# Fitting a nanobody to a charged site on a phosphopantetheinyl transferase

How does a binder settle against a surface that mixes positive, negative and oily side chains? Covering nonpolar atoms is generally favorable, but a charge stripped of its water is costly unless it finds a partner. That is the problem posed by this site on the target, a 4'-phosphopantetheinyl transferase domain-containing protein from Bacteroidota.

Target sequence: MLIRKDYFDNGSLMGIWKMDESIDELLKLFPPSIRSEADNYINSIGSKRRVIEWLSTRIMLFELLGEIKIIQNHEDGKPYLADNSYHISISHTKDHAAILLNKVYPVGIDIEIKSDRVEKLAYKFISENEYIDPEKKILHQLLHWSAKECMFKLINAQGIDFKKHLFIHKFTPSQNGIITATEYRTKETRTYNLHYEIHPEYVLTWVVDTLKN

The binder is a nanobody, a single antibody domain whose binding loops are called CDR1, CDR2 and CDR3.

Starting sequence: EVQLVESGGGLVQPGGSLRLSCAASGFTFDLDDIIGWVRRAPGKGEELVARIILRVKYTSYADSVKGRFTISADISKNTAYLQMNSLRVEDTAVYYCAKTDDSDFFSTAYFDYWGQGTLVTVSS

Folding the sequences together gives this model.
């Protein structure tokens, strides 16, 4: 079910969906005019989790916009709308789906479940020059990952190495705030300001690329 | 027509080596992919043997194969590999290549796409 629908001053629209419905419950919510497309997808995929994610994101998109939009994927897997009416970014955990939309600016969104599994991976994507608060280590590492995922979704370049090419400037985690980050993969060497929020079950990061209009 | 096709299985003596390959067709491996090797031995359930997270090239292994098996991937050849060294009789199983393109790397992983499997028999 839709648990968040927010409009921001920069024209962005965000939705967060808690995925606790069955497939049958989601099919009852699905727009009837594109139900055959849903039936085809369900028959082609063997994963129950993937079906729930696919249905939930499309139902959420319809509830956010009040009209049917068709989501397609580039060869690299990044989503776009077939009619190009909005820039879109999509992220999900096993429990939540997130959508960010903007008519003018490219967007990135990332939602991550709180888990200590990030600690085993941290040395792969966090450099020794990036600050981690020892009192909030797991959460801070997860915010680094989530911020770098948002940047990755915006940067149109091949071969991005999260540790080498993406640098998170020092910050101390709070309930919400701004993460400043710089990419060193493109000639522009752009710096982004990402928003973040810490929720009981997940962390959320997002960015609106006002430099690319 | 998304397919994962395993090859390189066969009969080998204990202490020997095999290299399994997993070729993708109908799609291309990318950095959002998590690739795994899962085996099924007679009378046993599924065991996740090896896993690679392509975005960061993080590898993990079951304790039963750690130090003997190595997972790798070559995106330019659209192929993943499992190098199996110092093979034991208990490594006898059908080995499946599997993948997911789930960007939630920190949740419980499961696989969306599975190959048909390749048989590895280790016997003296």

Numbering runs sequentially along each chain and follows no antibody scheme. Every structure and effect here comes from a computer's assessment of the interface, not from measurement. Each step mutates the working design, the best binder up to that point.

## Step 1: K57→D

Binder K57 lies in CDR2. The starting design cannot be placed reliably on the target, so its contacts are unknown. In silico, K57→D should raise affinity, and this variant becomes the working design.

D57 makes a backbone hydrogen bond with target K124. Since a backbone bond needs no particular side chain, the gain may come from replacing a positive charge with a negative one near that lysine.

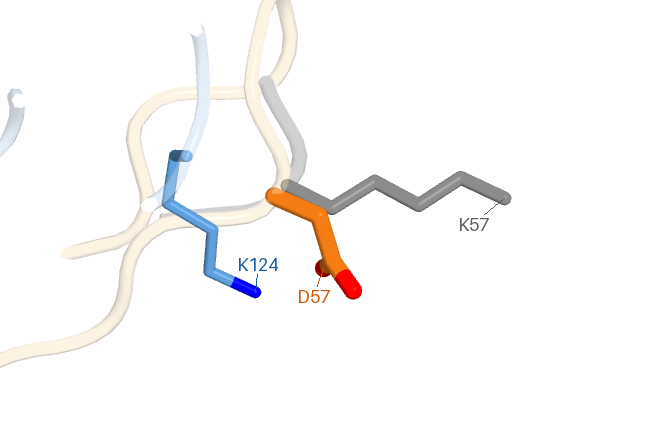
K57→D beside target K124, with the old side chain in gray, the new one in orange and the target residue in blue. Throughout, dashed lines are the polar contacts of just the one model drawn; only those that persist from model to model count as bonds in the text.

## Step 2: R55→I, V56→L and Y58→L

In CDR2, R55 lies against target W145, F152 and F162 and forms a salt bridge with target E149. V56 touches target K124 and W145, while Y58 covers target K120, L121, Y123 and K124. The computed verdict on the triple variant is strongly detrimental, and it is set aside.

No dependable binding geometry remains. Losing the arginine's charge or the tyrosine's ring could matter, but this step cannot separate the mutations.

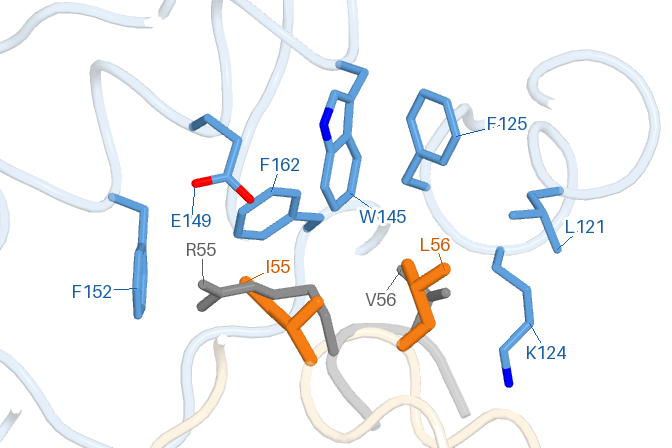
R55→I and V56→L among target residues including K124, W145, E149, F152 and F162.

## Step 3: D104→A

D104, in CDR3, forms a salt bridge with target R49. For the D104→A variant, predicted affinity falls relative to the working design, so aspartate stays.

The binder's placement becomes uncertain. Alanine cannot pair with arginine, which suggests that the acid helps anchor the loop.

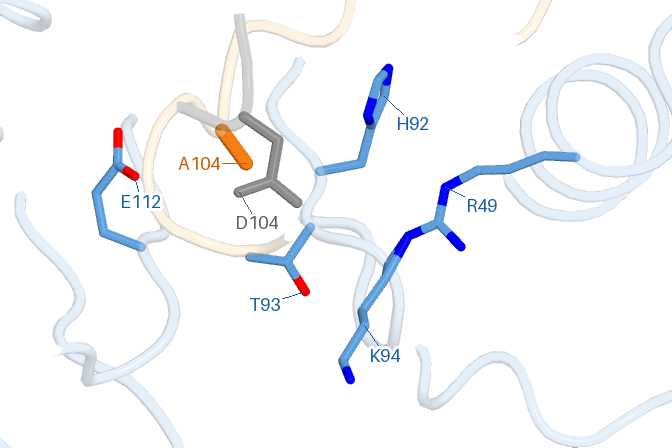
D104→A with target R49, H92, T93, K94 and E112.

## Step 4: Y58→L

Here Y58→L comes alone, removing the CDR2 ring that rests on target K120, L121, Y123 and K124. With this mutation, the nanobody is expected to bind far less strongly, and tyrosine is retained.

The complex is too uncertain to yield new contacts. Leucine is hydrophobic, but it probably cannot cover this helical surface as a broad, flat ring does. This mutation could suffice to explain step 2, although that does not clear the other two.

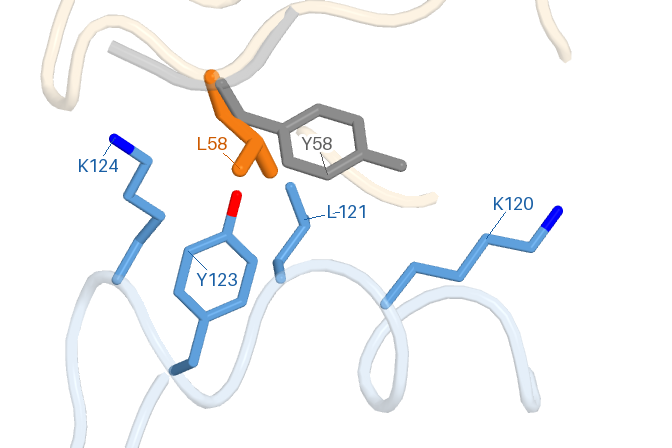
Y58→L laid onto the earlier design's pose, with target K120, L121, Y123 and K124.

## Step 5: F105→N

F105, in CDR3, leans on target W145. In essence, F105→N pushes predicted binding sharply downward, and it is dropped.

Again, no trustworthy arrangement emerges. A small polar amide is likely a poor substitute for a large nonpolar ring next to tryptophan.

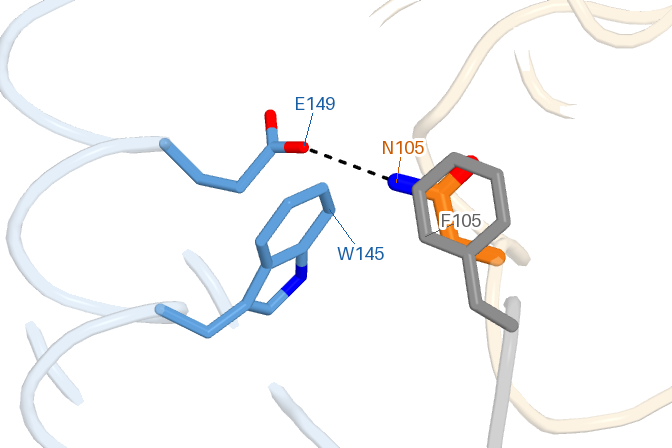
F105→N near target W145 and E149.

## Step 6: T108→D

T108, in CDR3, only grazes target R49 and R117. What T108→D produces is tighter modelled binding, and it joins the working design.

D108 forms a salt bridge with target R117. The likely benefit is that a marginal neutral contact becomes a charge pair in an arginine-rich region.

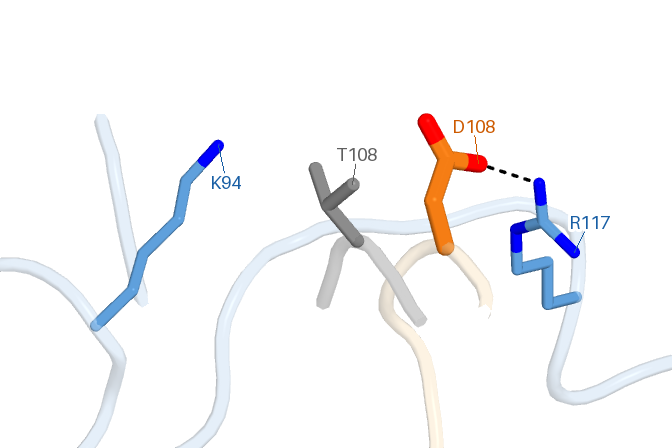
T108→D with target K94 and R117.

## Step 7: D104→E

This mutation lengthens the CDR3 acid paired with target R49 by one methylene group. In silico, D104→E should increase affinity, and it is carried forward.

E104 bridges to both R49 and R50 of the target, although it also approaches the negative target E53. The extra reach apparently outweighs that repulsion. Together with step 3, this suggests that both charge and length matter here.

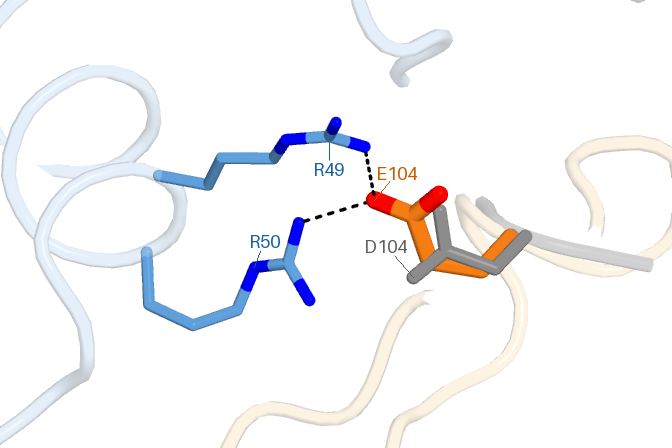
D104→E beside target R49 and R50.

## Step 8: I53→L, D102→R and A109→D

I53, in CDR2, touches target L121, while D102 and A109, in CDR3, have no consistent partners on the target. The computed verdict on this combination is beneficial, and all three mutations enter the working design.

L53 still touches target L121. R102 forms salt bridges with target D110, E112 and E149, and D109 pairs with target R117. Elsewhere, binder V56 gains contact with target L121, and binder S103 hydrogen-bonds to target H92. Binder D101 leaves both its bridge to target R50 and its unfavorable proximity to target E53. Binder F105 loses target W145, and binder R51 comes near the similarly charged target R117.

Better charge matching is a plausible explanation, but no single mutation can take the credit.

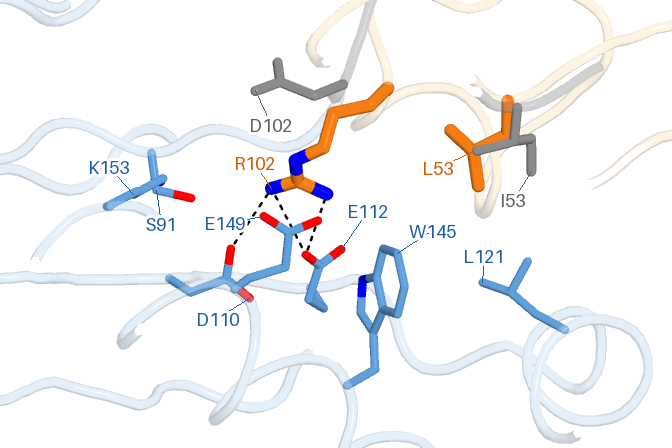
D102→R and I53→L among target residues including D110, E112, L121 and E149.

## Step 9: V56→L, E104→D and F105→I

V56, in CDR2, now nestles among target L121, K124, W145 and F162. In CDR3, E104 pairs with target R49 and R50, while F105 rests on target R117 and L121 and makes a backbone hydrogen bond with that arginine. For this variant, predicted affinity falls steeply, and the working design stands.

L56 trades target F162 for F125, D104 keeps both arginine partners, and I105 touches target L121 and W145 but loses R117. Despite some gains elsewhere, binder R55 loses target W145 and E149, and binder L31 loses target F152. Reshaped nonpolar side chains may be displacing their neighbors, and the shorter acid may also contribute.

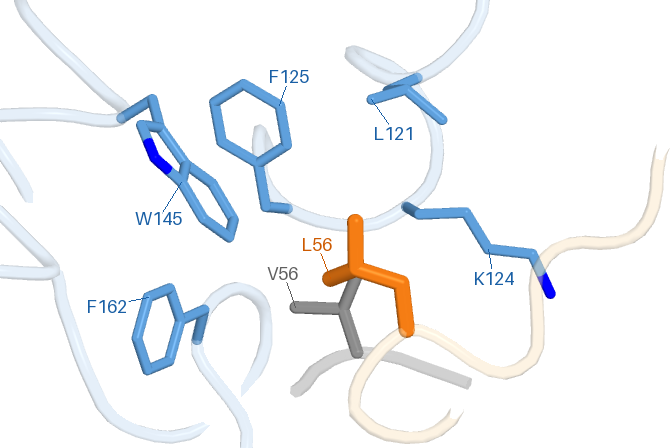
V56→L with target L121, K124, F125, W145 and F162.

## Step 10: D108→S

In the current working design, D108 of CDR3 pairs with target R49, while binder D109 engages target R117. Given D108→S, the nanobody is expected to bind less strongly, so aspartate remains.

S108 makes a backbone hydrogen bond with target R117, but the salt bridge is gone. Binder F105 also stops packing against target R117, and binder Y110 loses its hydrogen bond to target S47. Both serine and threonine trail aspartate here, pointing to charge as the useful feature.

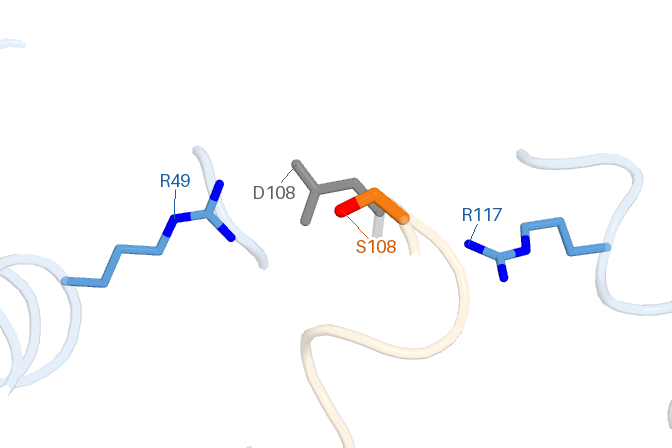
D108→S with target R49 and R117.

## Step 11: T100→Q

T100, early in CDR3, just brushes target R50. Overall, T100→Q pushes predicted binding downward and is not kept.

Q100 finds no lasting target contact. Binder D101 gains contacts with target R50 and H92, while binder F105 loses its packing against target R117. The effect may be indirect, acting through loop shape.

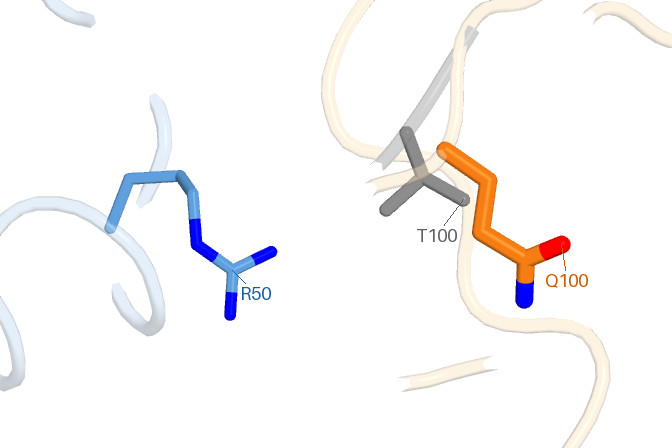
T100→Q near target R50.

## Step 12: Y113→V

Y113, at the end of CDR3, makes only glancing contact with target I45 and G46. What Y113→V produces is essentially unaltered predicted binding, so the working design keeps tyrosine.

V113 has no regular partner on the target. The ring's light touch apparently contributes little.

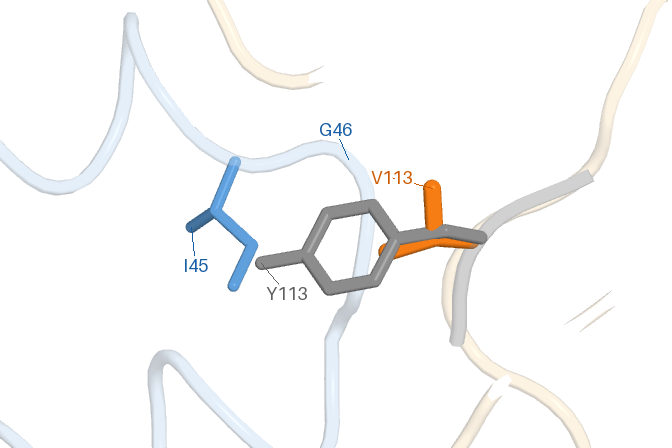
Y113→V beside target I45 and G46.

## Step 13: Y113→G

Glycine removes the same side chain entirely from its place near target I45 and G46. In silico, Y113→G should leave affinity about the same, and the working design is unchanged.

G113 makes no persistent target contact, and binder D112 loses a hydrogen bond to target S47 without evident cost. This edge of the interface seems tolerant.

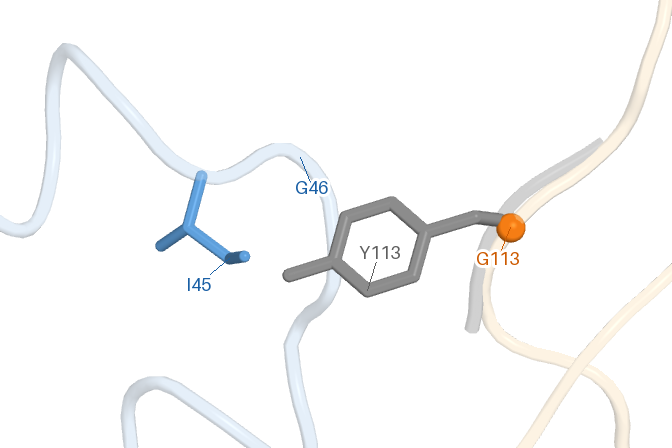
Y113→G beside target I45 and G46.

## Step 14: R51→K, D101→E and S103→N

R51, in CDR2, sits near the positive target R117. In CDR3, D101 skims target R50 and H92, while S103 touches and hydrogen-bonds to that histidine. The computed verdict on these mutations is strongly detrimental, and none is kept.

K51 remains near target R117. E101 gains a bridge to target R50 but approaches the negative target E53. N103 still touches target H92, yet its hydrogen bond switches to target E53, and binder F106 loses packing against target S115. The larger CDR3 side chains may distort a close fit, although the cause is not isolated. Chemically conservative changes can still alter geometry.

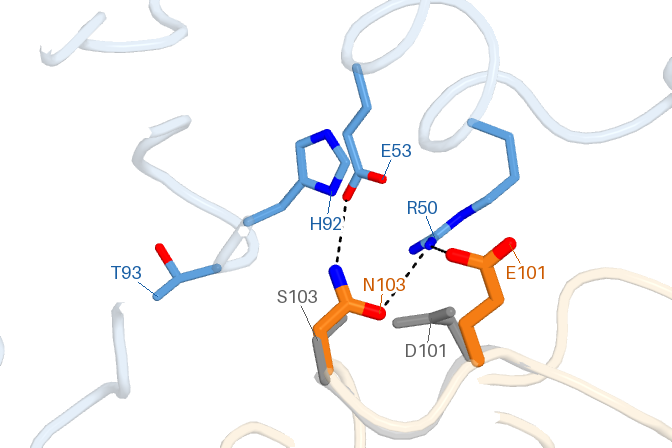
S103→N and D101→E with target R50, E53, H92 and T93.

## Step 15: T100→L

The CDR3 threonine at the fringe of target R50 now becomes nonpolar. For the T100→L variant, predicted affinity falls, and threonine stays.

L100 holds no stable target contact. Binder S107 gains a backbone hydrogen bond with target R117, but binder F105 loses its packing there. Binder D108 loses its bridge to target R49, and binder Y110 its hydrogen bond to target S47. Since polar glutamine and oily leucine both fare worse, threonine's compact, beta-branched shape may support the loop.

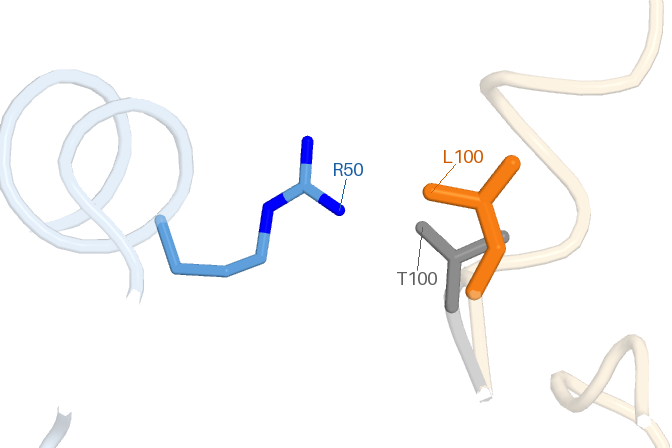
T100→L near target R50.

## Step 16: L31→I, R55→S and Y113→D

L31, in CDR1, rests on target F152. R55, in CDR2, lies against target W145, F152 and F162 and pairs with target E149. Y113, in CDR3, grazes target I45 and G46. With these mutations, the nanobody is expected to bind far less strongly, and the variant is set aside.

I31 scarcely reaches target F152, and neither S55 nor D113 engages the target consistently. Binder V56 also loses target L121, and binder S103 loses target H92. Removing R55 is the likeliest cause, given its extensive contacts, but that position is never mutated alone.

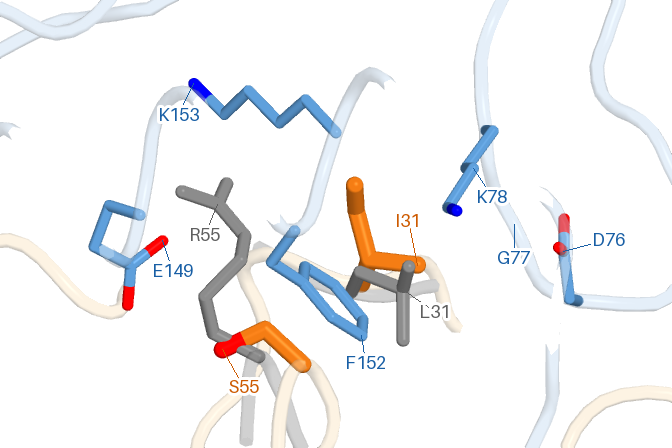
R55→S and L31→I, with the old binder laid onto the new pose, near target residues including E149, F152 and K153.

## The resulting design

The best design overall is the one from step 8, carrying I53→L, K57→D, D102→R, D104→E, T108→D and A109→D. It is predicted to bind far better than the start, with a confidently modelled interface.

Final sequence: EVQLVESGGGLVQPGGSLRLSCAASGFTFDLDDIIGWVRRAPGKGEELVARILLRVDYTSYADSVKGRFTISADISKNTAYLQMNSLRVEDTAVYYCAKTDRSEFFSDDYFDYWGQGTLVTVSS

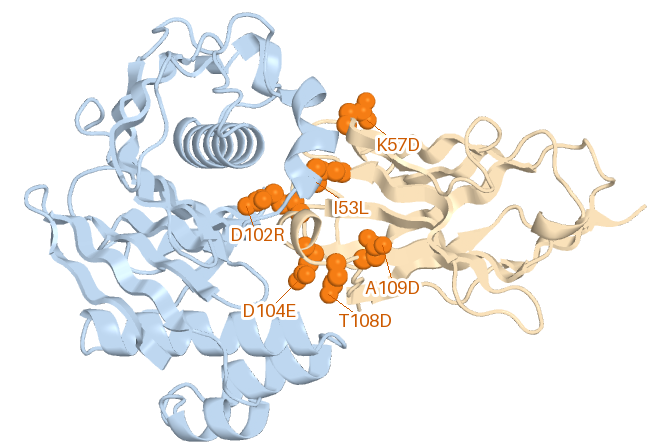
The whole final complex, with the target in pale blue, the binder in pale orange and side chains that differ from the start as orange spheres.

## What this target wants from a binder

The predictions favor charges matched locally. Binder glutamate at 104 and aspartate at 108 suit the region around target R49 and R50, and aspartate at 57 is preferred to lysine near target K124. Binder R102 facing target D110, E112 and E149, and binder D109 facing target R117, fit the same pattern, although their support comes from a combined change.

They also favor aromatic rings at binder positions 58 and 105, beside the helical surface around target L121. In the modelled complex, binder R55, V56 and F106 gather around target W145, and binder S103 bonds to target H92. These look worth preserving, though none is tested alone.

The changes to avoid are neutralizing the acids at binder positions 104 and 108, removing the rings at 58 and 105, and putting a longer side chain at 100, where even a residue with little direct contact appears to matter. Binder position 113 offers more freedom, accepting valine or glycine with little predicted effect.